A glutamate projects from a helix of the target, a helix-turn-helix transcriptional regulator from Azospirillum, one turn away from a phenylalanine. The binder is a nanobody that sits against this helix and a nearby loop.

Target sequence: MSAGTDLMRVTNILCRERARQGRTQNEVARSMGRTQTTLSRYENGSMLPDVEALFQWAAALGGRVVVEFPKEDA

Starting nanobody: QVQLQESGGGLVQAGGSLRLSCKASGIIFSLTTMTWYRQAPGKERELVALILINGRTATVDSVKGRFTISRDNVQNTVYLEMNNLKPEDTAVYYCNARDAETQERYWGQGTQVTVSS

The two are predicted to dock like this:
């Protein structure tokens, strides 16, 4: 399994949600205690967020990080 | 010089409560993100909860509804209120600060929490 590919799916969701909320990268990054440049790199895939950054990013947008497991039919 | 000092740990029965504190000095506390981590014996350190500069919070699923993080920017202190404690919450709890200007991270010495069954 490629951790980078799975993480890019998550960061794409966060990027789209930031855009949907009409918030700038600088505004969101500042609330995370990070730089706009760092968030830009997370969003374009040139840098991967660590676990702390991922939770910070989700929280800054009012979301939470959840892992779901597939269910089988009863 | 930046210092983080955790306190409030101890021994408690399952179902009990503790409130951890982390007092910071030598940083501009209102411009830092604060995070609680924990490390049980033989395990890797794991994220527990964090609080952003704007006061928004996140907790991991294993402690959601039981742990609450908050901050007091006047006292330069972050808190972790832990309720309905379980033996699996037994760990050394560390606070961590990230300075928004320098991006430097600082760690406390940790405080032991032991939950007896």

Structures and outcomes are computed rather than measured, with every effect resting on how a predicted interface is rated. Numbering is sequential along each chain, not by an antibody scheme. Each round makes swaps in the template, the best design so far, and is compared with it.

## Round 1: T33I+R56N+A58Q

Binder T33 touches target M32 and hydrogen-bonds to target Q56. Binder R56 lies against target A60, bonding to its backbone, and binder A58 grazes target F55 and A59. On a first pass, the swaps seem to hurt predicted binding badly. No reliable placement emerges, possibly because isoleucine cannot form the side-chain hydrogen bond and asparagine lacks arginine's reach.

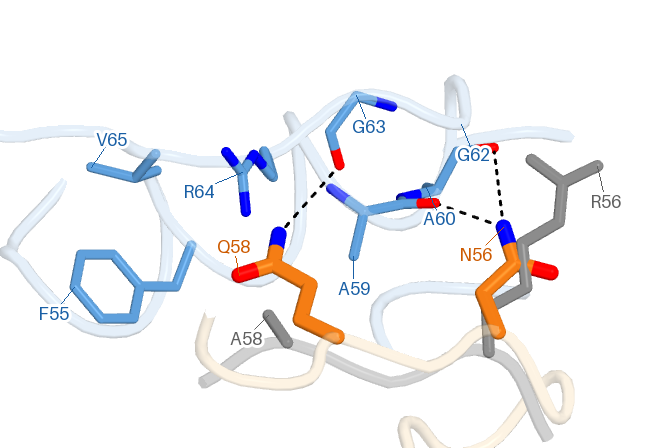
R56N and A58Q near target F55, A59 and A60, with old side chains gray, new ones orange and target residues blue. Dashes in these pictures mark polar contacts in a single prediction; the text goes by what most predictions agree on, which may be fewer bonds.

## Round 2: T35K+N96M+R98D

Three binder residues meet target E52: T35 by a hydrogen bond, N96 glancingly and R98 by a salt bridge. Introduced together, the swaps are a major setback for predicted binding. The pose becomes uncertain; aspartate may repel E52, and lysine may be too long for the threonine's place.

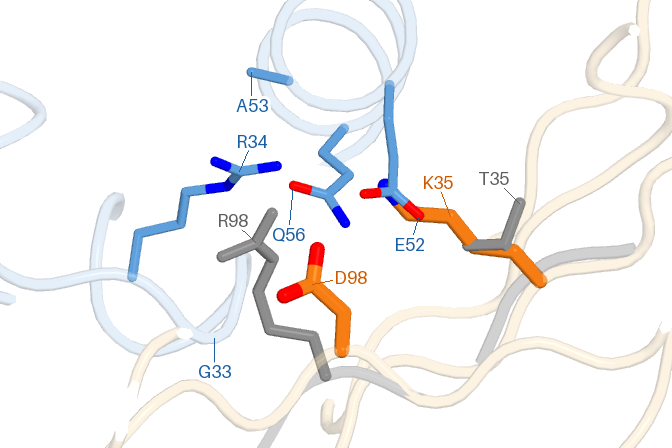
R98D and T35K, overlaid on the template's pose, near target R34, E52 and Q56.

## Round 3: L50I+T59D+A100D

Binder L50 rests on target F55 and Q56, binder T59 brushes F55, and binder A100 meets target G33. Once these swaps are in, the nanobody is predicted to bind far more weakly. It has no dependable pose. Isoleucine branches closer to the backbone than leucine and may fit poorly, though either aspartate could also be responsible.

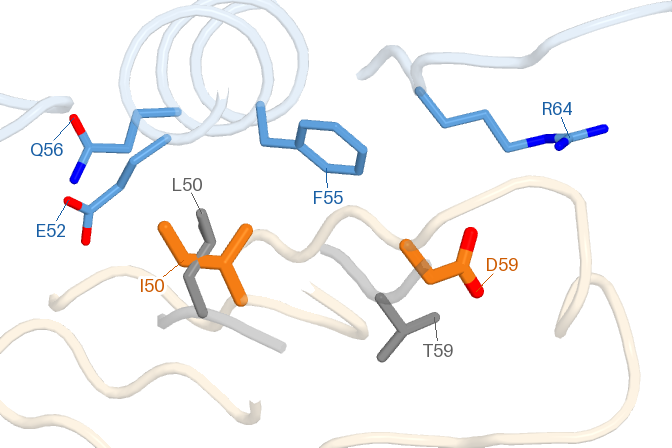
L50I and T59D beside target E52, F55 and Q56.

## Round 4: N96I+R98K

Binder N96 skims target E52, while binder R98 pairs with that glutamate and leans on target R34. The predicted verdict on binding is much worse, and the complex cannot be modelled with confidence. Lysine keeps the charge, so its different shape, or the greasy isoleucine beside an acid, may be the cause.

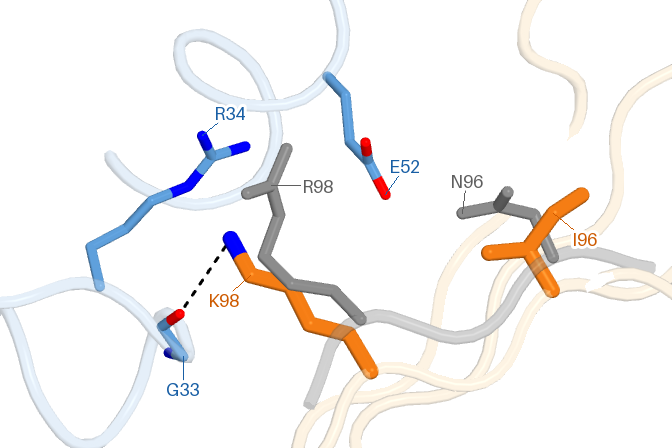
R98K and N96I near target G33, R34 and E52.

## Round 5: L52Q+A58I+A100Y

In CDR2, L52 nestles among target S31, Q56, A59 and A60, and A58 grazes target F55 and A59. In CDR3, A100 touches target G33. The variant is predicted to be far looser than the template. Its placement is unresolved, plausibly because a polar amide suits the alanine-lined patch less well than leucine.

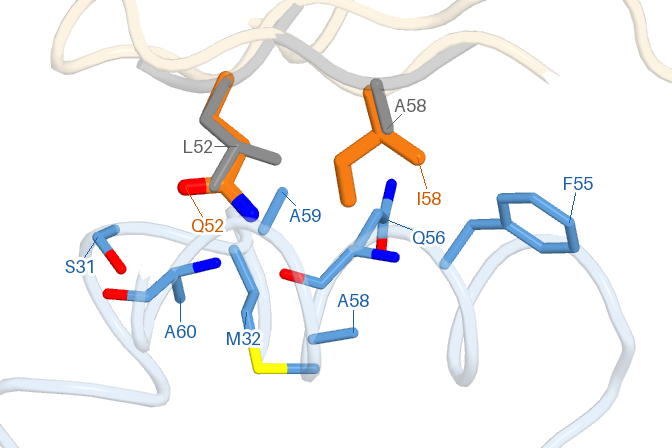
L52Q and A58I, overlaid on the template's pose, near target S31, F55, Q56, A59 and A60.

## Round 6: T35Y+N54S+T57S

Binder T35 hydrogen-bonds to target E52, while binder N54 and T57 make marginal contact with target S31 and A59, respectively. When introduced, the swaps severely impair predicted binding. No trustworthy pose remains. The serines are modest changes, so crowding by the tyrosine ring is the likelier explanation.

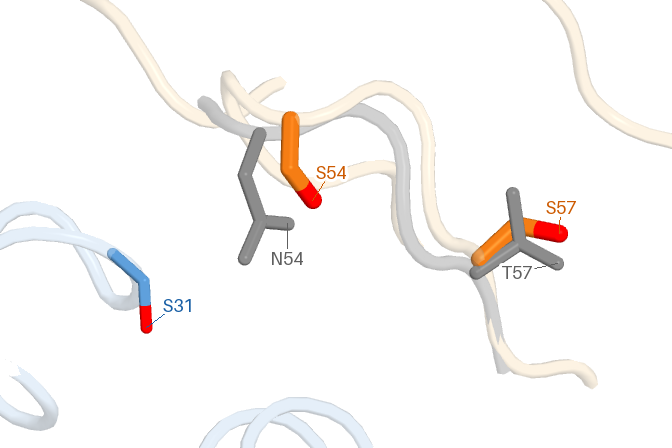
N54S and T57S, overlaid on the template's pose, with target S31.

## Round 7: L50R+I53T+T57V

Binder L50 covers target F55 and Q56, binder I53 shares a backbone hydrogen bond with target S31, and binder T57 skims target A59. At first look, predicted binding suffers heavily. The nanobody finds no clear position, perhaps because a long, charged arginine replaces a compact hydrophobic contact.

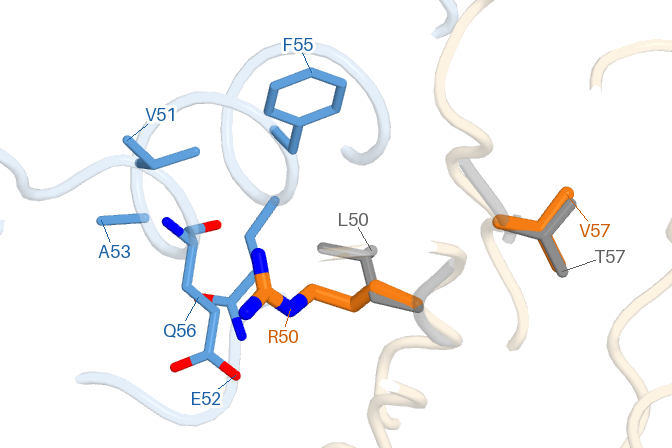
L50R and T57V, overlaid on the template's pose, near target E52, F55 and Q56.

## Round 8: L50M+R56S+R98L

Binder L50 contacts target F55 and Q56, binder R56 bonds to the backbone of target A60, and binder R98 bridges to target E52. The combination is a large setback for modelled binding, with no credible pose. Serine is probably too short to reach A60 and leucine cannot form a salt bridge, but the effects are not separable.

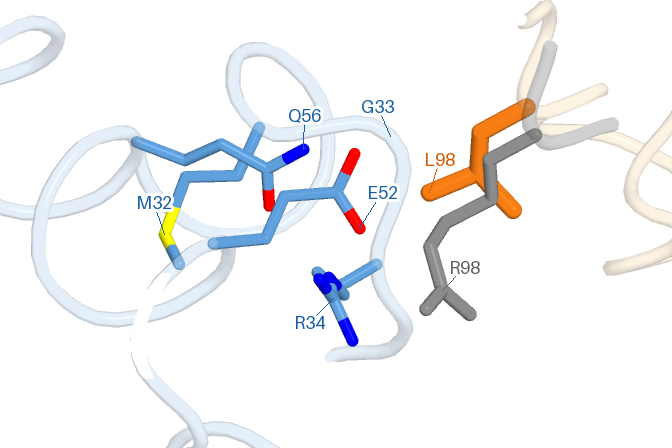
R98L among target M32, G33, R34 and E52.

## Round 9: R56K+N96R+A100G

Binder R56 holds target A60 near the like-charged target R23, binder N96 just reaches target E52, and binder A100 lies on target G33. With these swaps, the nanobody is predicted to become a tighter binder, and all three enter the template.

K56 keeps the arginine's contacts, while G100 only brushes G33. R96 forms a salt bridge to E52, which binder R98 and R105 give up. Binder T35 and L47 now press against E52, and binder I53 against target S31. A better-placed partner for the glutamate is a plausible reason, although N96R is not tested alone.

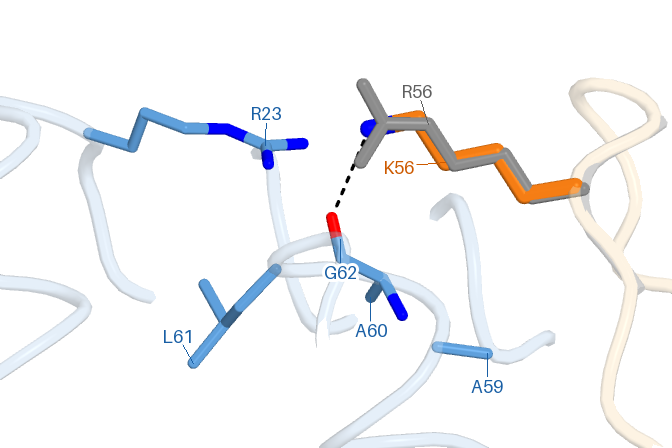
R56K near target R23, A59 and A60.

## Round 10: T35H+T57V+R96H

Binder T35 and R96 hold target E52 by a hydrogen bond and a salt bridge, and binder T57 grazes target A59. Predicted binding is sharply worsened, and the pose is in doubt. Histidine is bulkier than threonine, shorter than arginine and mostly uncharged, so both links to E52 may suffer.

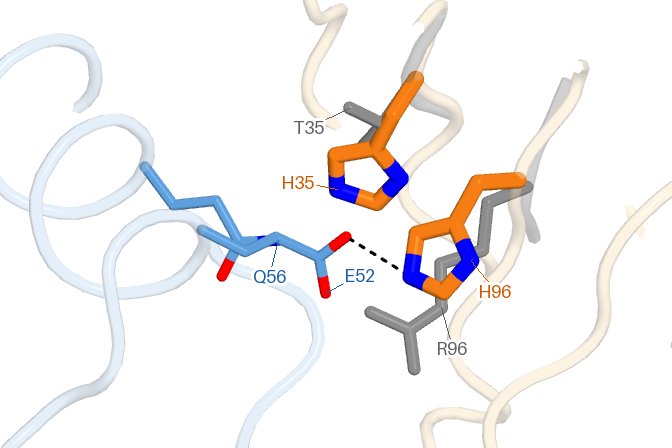
T35H and R96H beside target E52 and Q56.

## Round 11: L50V+T57V+R98W

Binder L50 sits on target F55 and Q56, binder T57 skims target A59, and binder R98 runs alongside target R34. This variant is expected to bind far more loosely than the template. No firm placement is found; valine may fall short of F55, and rigid tryptophan may crowd the loop.

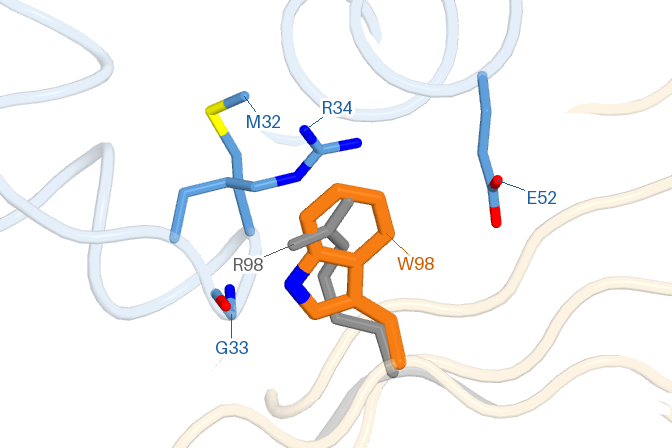
R98W near target G33, R34 and E52.

## Round 12: L52V+R96K+G100P

Binder L52 spans target S31, Q56, A59 and A60, binder R96 pairs with target E52, and binder G100 brushes target G33. When introduced, the swaps impair predicted binding.

K96 keeps the salt bridge, but V52 reaches only Q56 and A59, and P100 has no lasting contact. Binder A58 gains contact with target F55, while binder K56 no longer rests on A60, nor binder L47 on E52. Valine seems too small for its patch, though the other swaps may contribute.

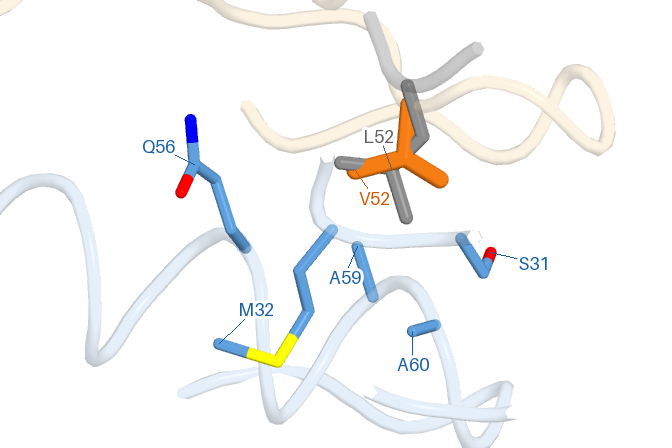
L52V amid target S31, Q56, A59 and A60.

## Round 13: I53P+R98F+G100N

The backbone of binder I53 bonds to that of target S31, binder R98 leans on target R34, and binder G100 skims target G33. A quick assessment predicts serious harm to binding. The pose is unreliable. Proline has no amide hydrogen and restricts the backbone, which could disrupt the pairing with S31.

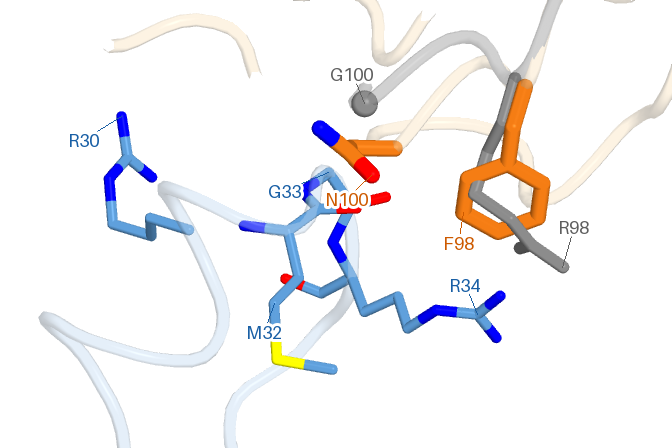
R98F and G100N, overlaid on the template's pose, near target R30, G33 and R34.

## Round 14: L50F+T59I+Q103N

Binder L50 contacts target F55 and Q56, and binder T59 grazes F55. Binder Q103 bonds to the backbone of target G33 and touches target R34 and T35. Together, the swaps set predicted binding far back, leaving no convincing pose. Phenylalanine may overfill the leucine's space, and asparagine may be too short for G33.

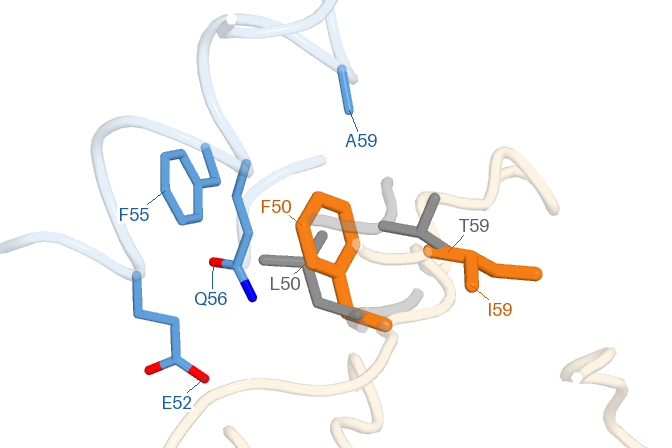
L50F and T59I near target F55, Q56 and A59.

## Round 15: T33S+A58W

Binder T33 touches target M32 and bonds to target Q56, while binder A58 lightly meets target F55 and A59. Once swapped, the nanobody is predicted to be a much weaker binder. Its position is undetermined. Serine keeps the hydroxyl, so the lost methyl group or, more likely, tryptophan's bulk may be to blame.

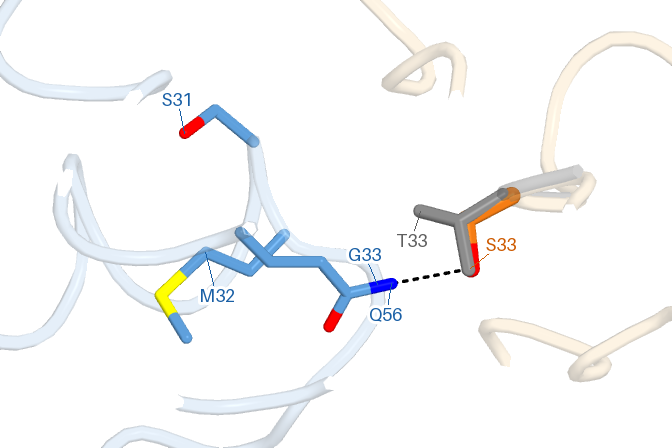
T33S near target M32 and Q56.

## Round 16: L52I+N54D+R98M

Binder L52 fills the patch of target S31, Q56, A59 and A60, binder N54 grazes S31, and binder R98 lies along target R34. Predicted binding holds about steady, and the template is unchanged.

I52 keeps the leucine's contacts, D54 still only grazes S31, and M98 rests on target G33 and R34. Binder R105 gains a salt bridge to target D50 but nears R34, and binder T35 and Q103 each lose some packing. With binder R96 serving target E52, a long, flexible side chain at 98 apparently can do without a charge.

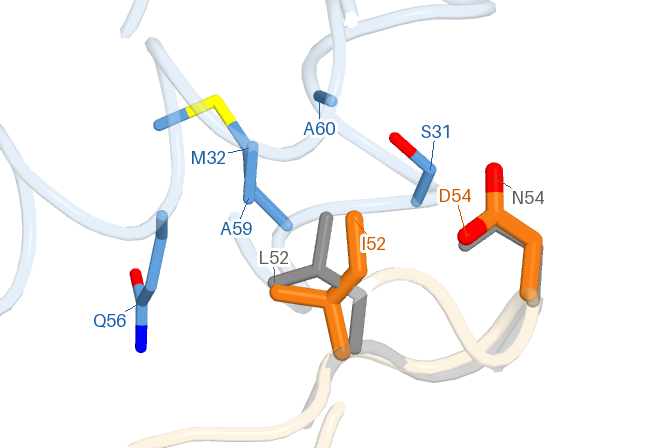
L52I and N54D near target S31, Q56, A59 and A60.

## Round 17: I28T+T59E

Binder I28, in CDR1, makes no stable contact with the target, and binder T59 brushes target F55. The variant is predicted to bind more tightly than the template and replaces it. T28 stays clear of the target and E59 still only brushes F55, so the contacts do not explain the gain.

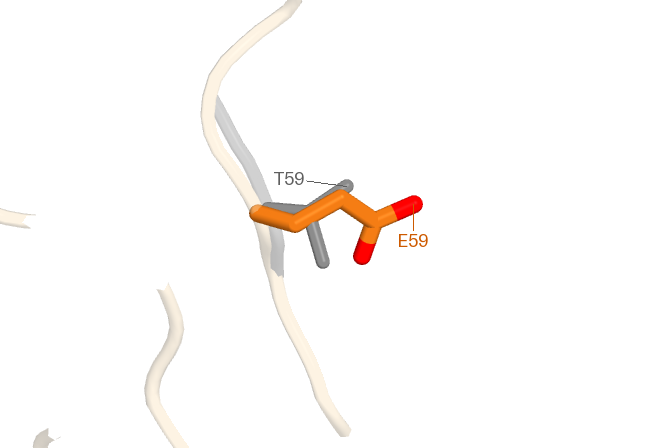
T59E, with no target residue close enough to be drawn.

## Round 18: T32S+N54D+G100Y

Binder T32 has no persistent target contact, while binder N54 and G100 skim target S31 and G33, respectively. When introduced, the swaps improve predicted binding, and all are kept.

S32 remains out of contact, D54 hydrogen-bonds to S31, and Y100 lies across target R30, G33 and R34. Binder I53 loses its packing against S31. An aromatic ring suits the flat faces of arginines, and a carboxylate readily accepts a bond from serine, so both may help. Context seems to matter, since Y100 appears in the much weaker variant of round 5 and D54 in the neutral one of round 16.

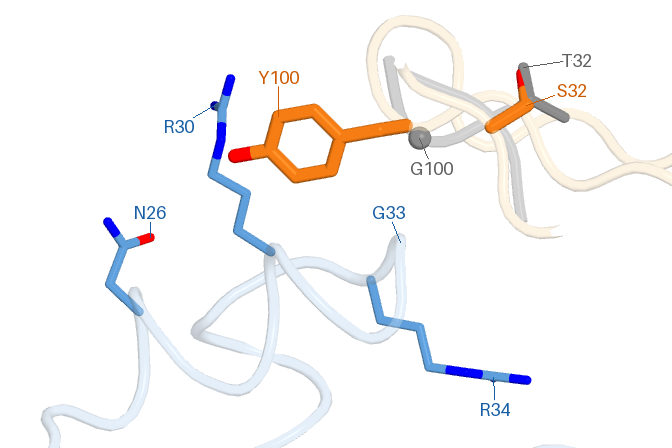
G100Y and T32S with target N26, R30, G33 and R34.

## The overall best design

The round 18 design carries I28T+T32S+N54D+R56K+T59E+N96R+A100Y relative to the start. It is predicted to bind far better, with a confidently modelled interface.

Final nanobody: QVQLQESGGGLVQAGGSLRLSCKASGITFSLSTMTWYRQAPGKERELVALILIDGKTAEVDSVKGRFTISRDNVQNTVYLEMNNLKPEDTAVYYCRARDYETQERYWGQGTQVTVSS

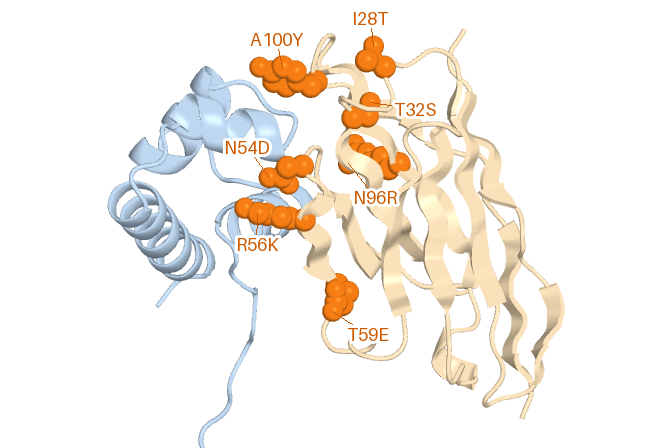
The final complex, with the target pale blue, the binder pale orange and side chains that differ from the start as orange spheres.

## What the predictions favor

Every round combines swaps, so these preferences are inferences. Around target E52, the predictions favor arginine at binder 96 and a small hydrogen-bonding threonine at binder 35, with binder Y37 alongside. Target F55 takes hydrophobic cover from binder L47, L50 and V60, and every variant that replaces L50 fares far worse. The patch at target A59 and A60 suits leucine or isoleucine at binder 52, and a long lysine or arginine at binder 56 that reaches the backbone.

Along target R30 to T35, the favored binder has T33 against target M32, a backbone bond from I53 and a side-chain bond from D54 to target S31, and Y100 across the arginines. Binder Q103 reaches target G33, and binder 98 suits arginine or methionine.

The predictions counsel against enlarging binder 35 or 58, shortening 56 or 103, and placing proline at 53, valine or glutamine at 52, an uncharged replacement for R96, or an aromatic ring at 98.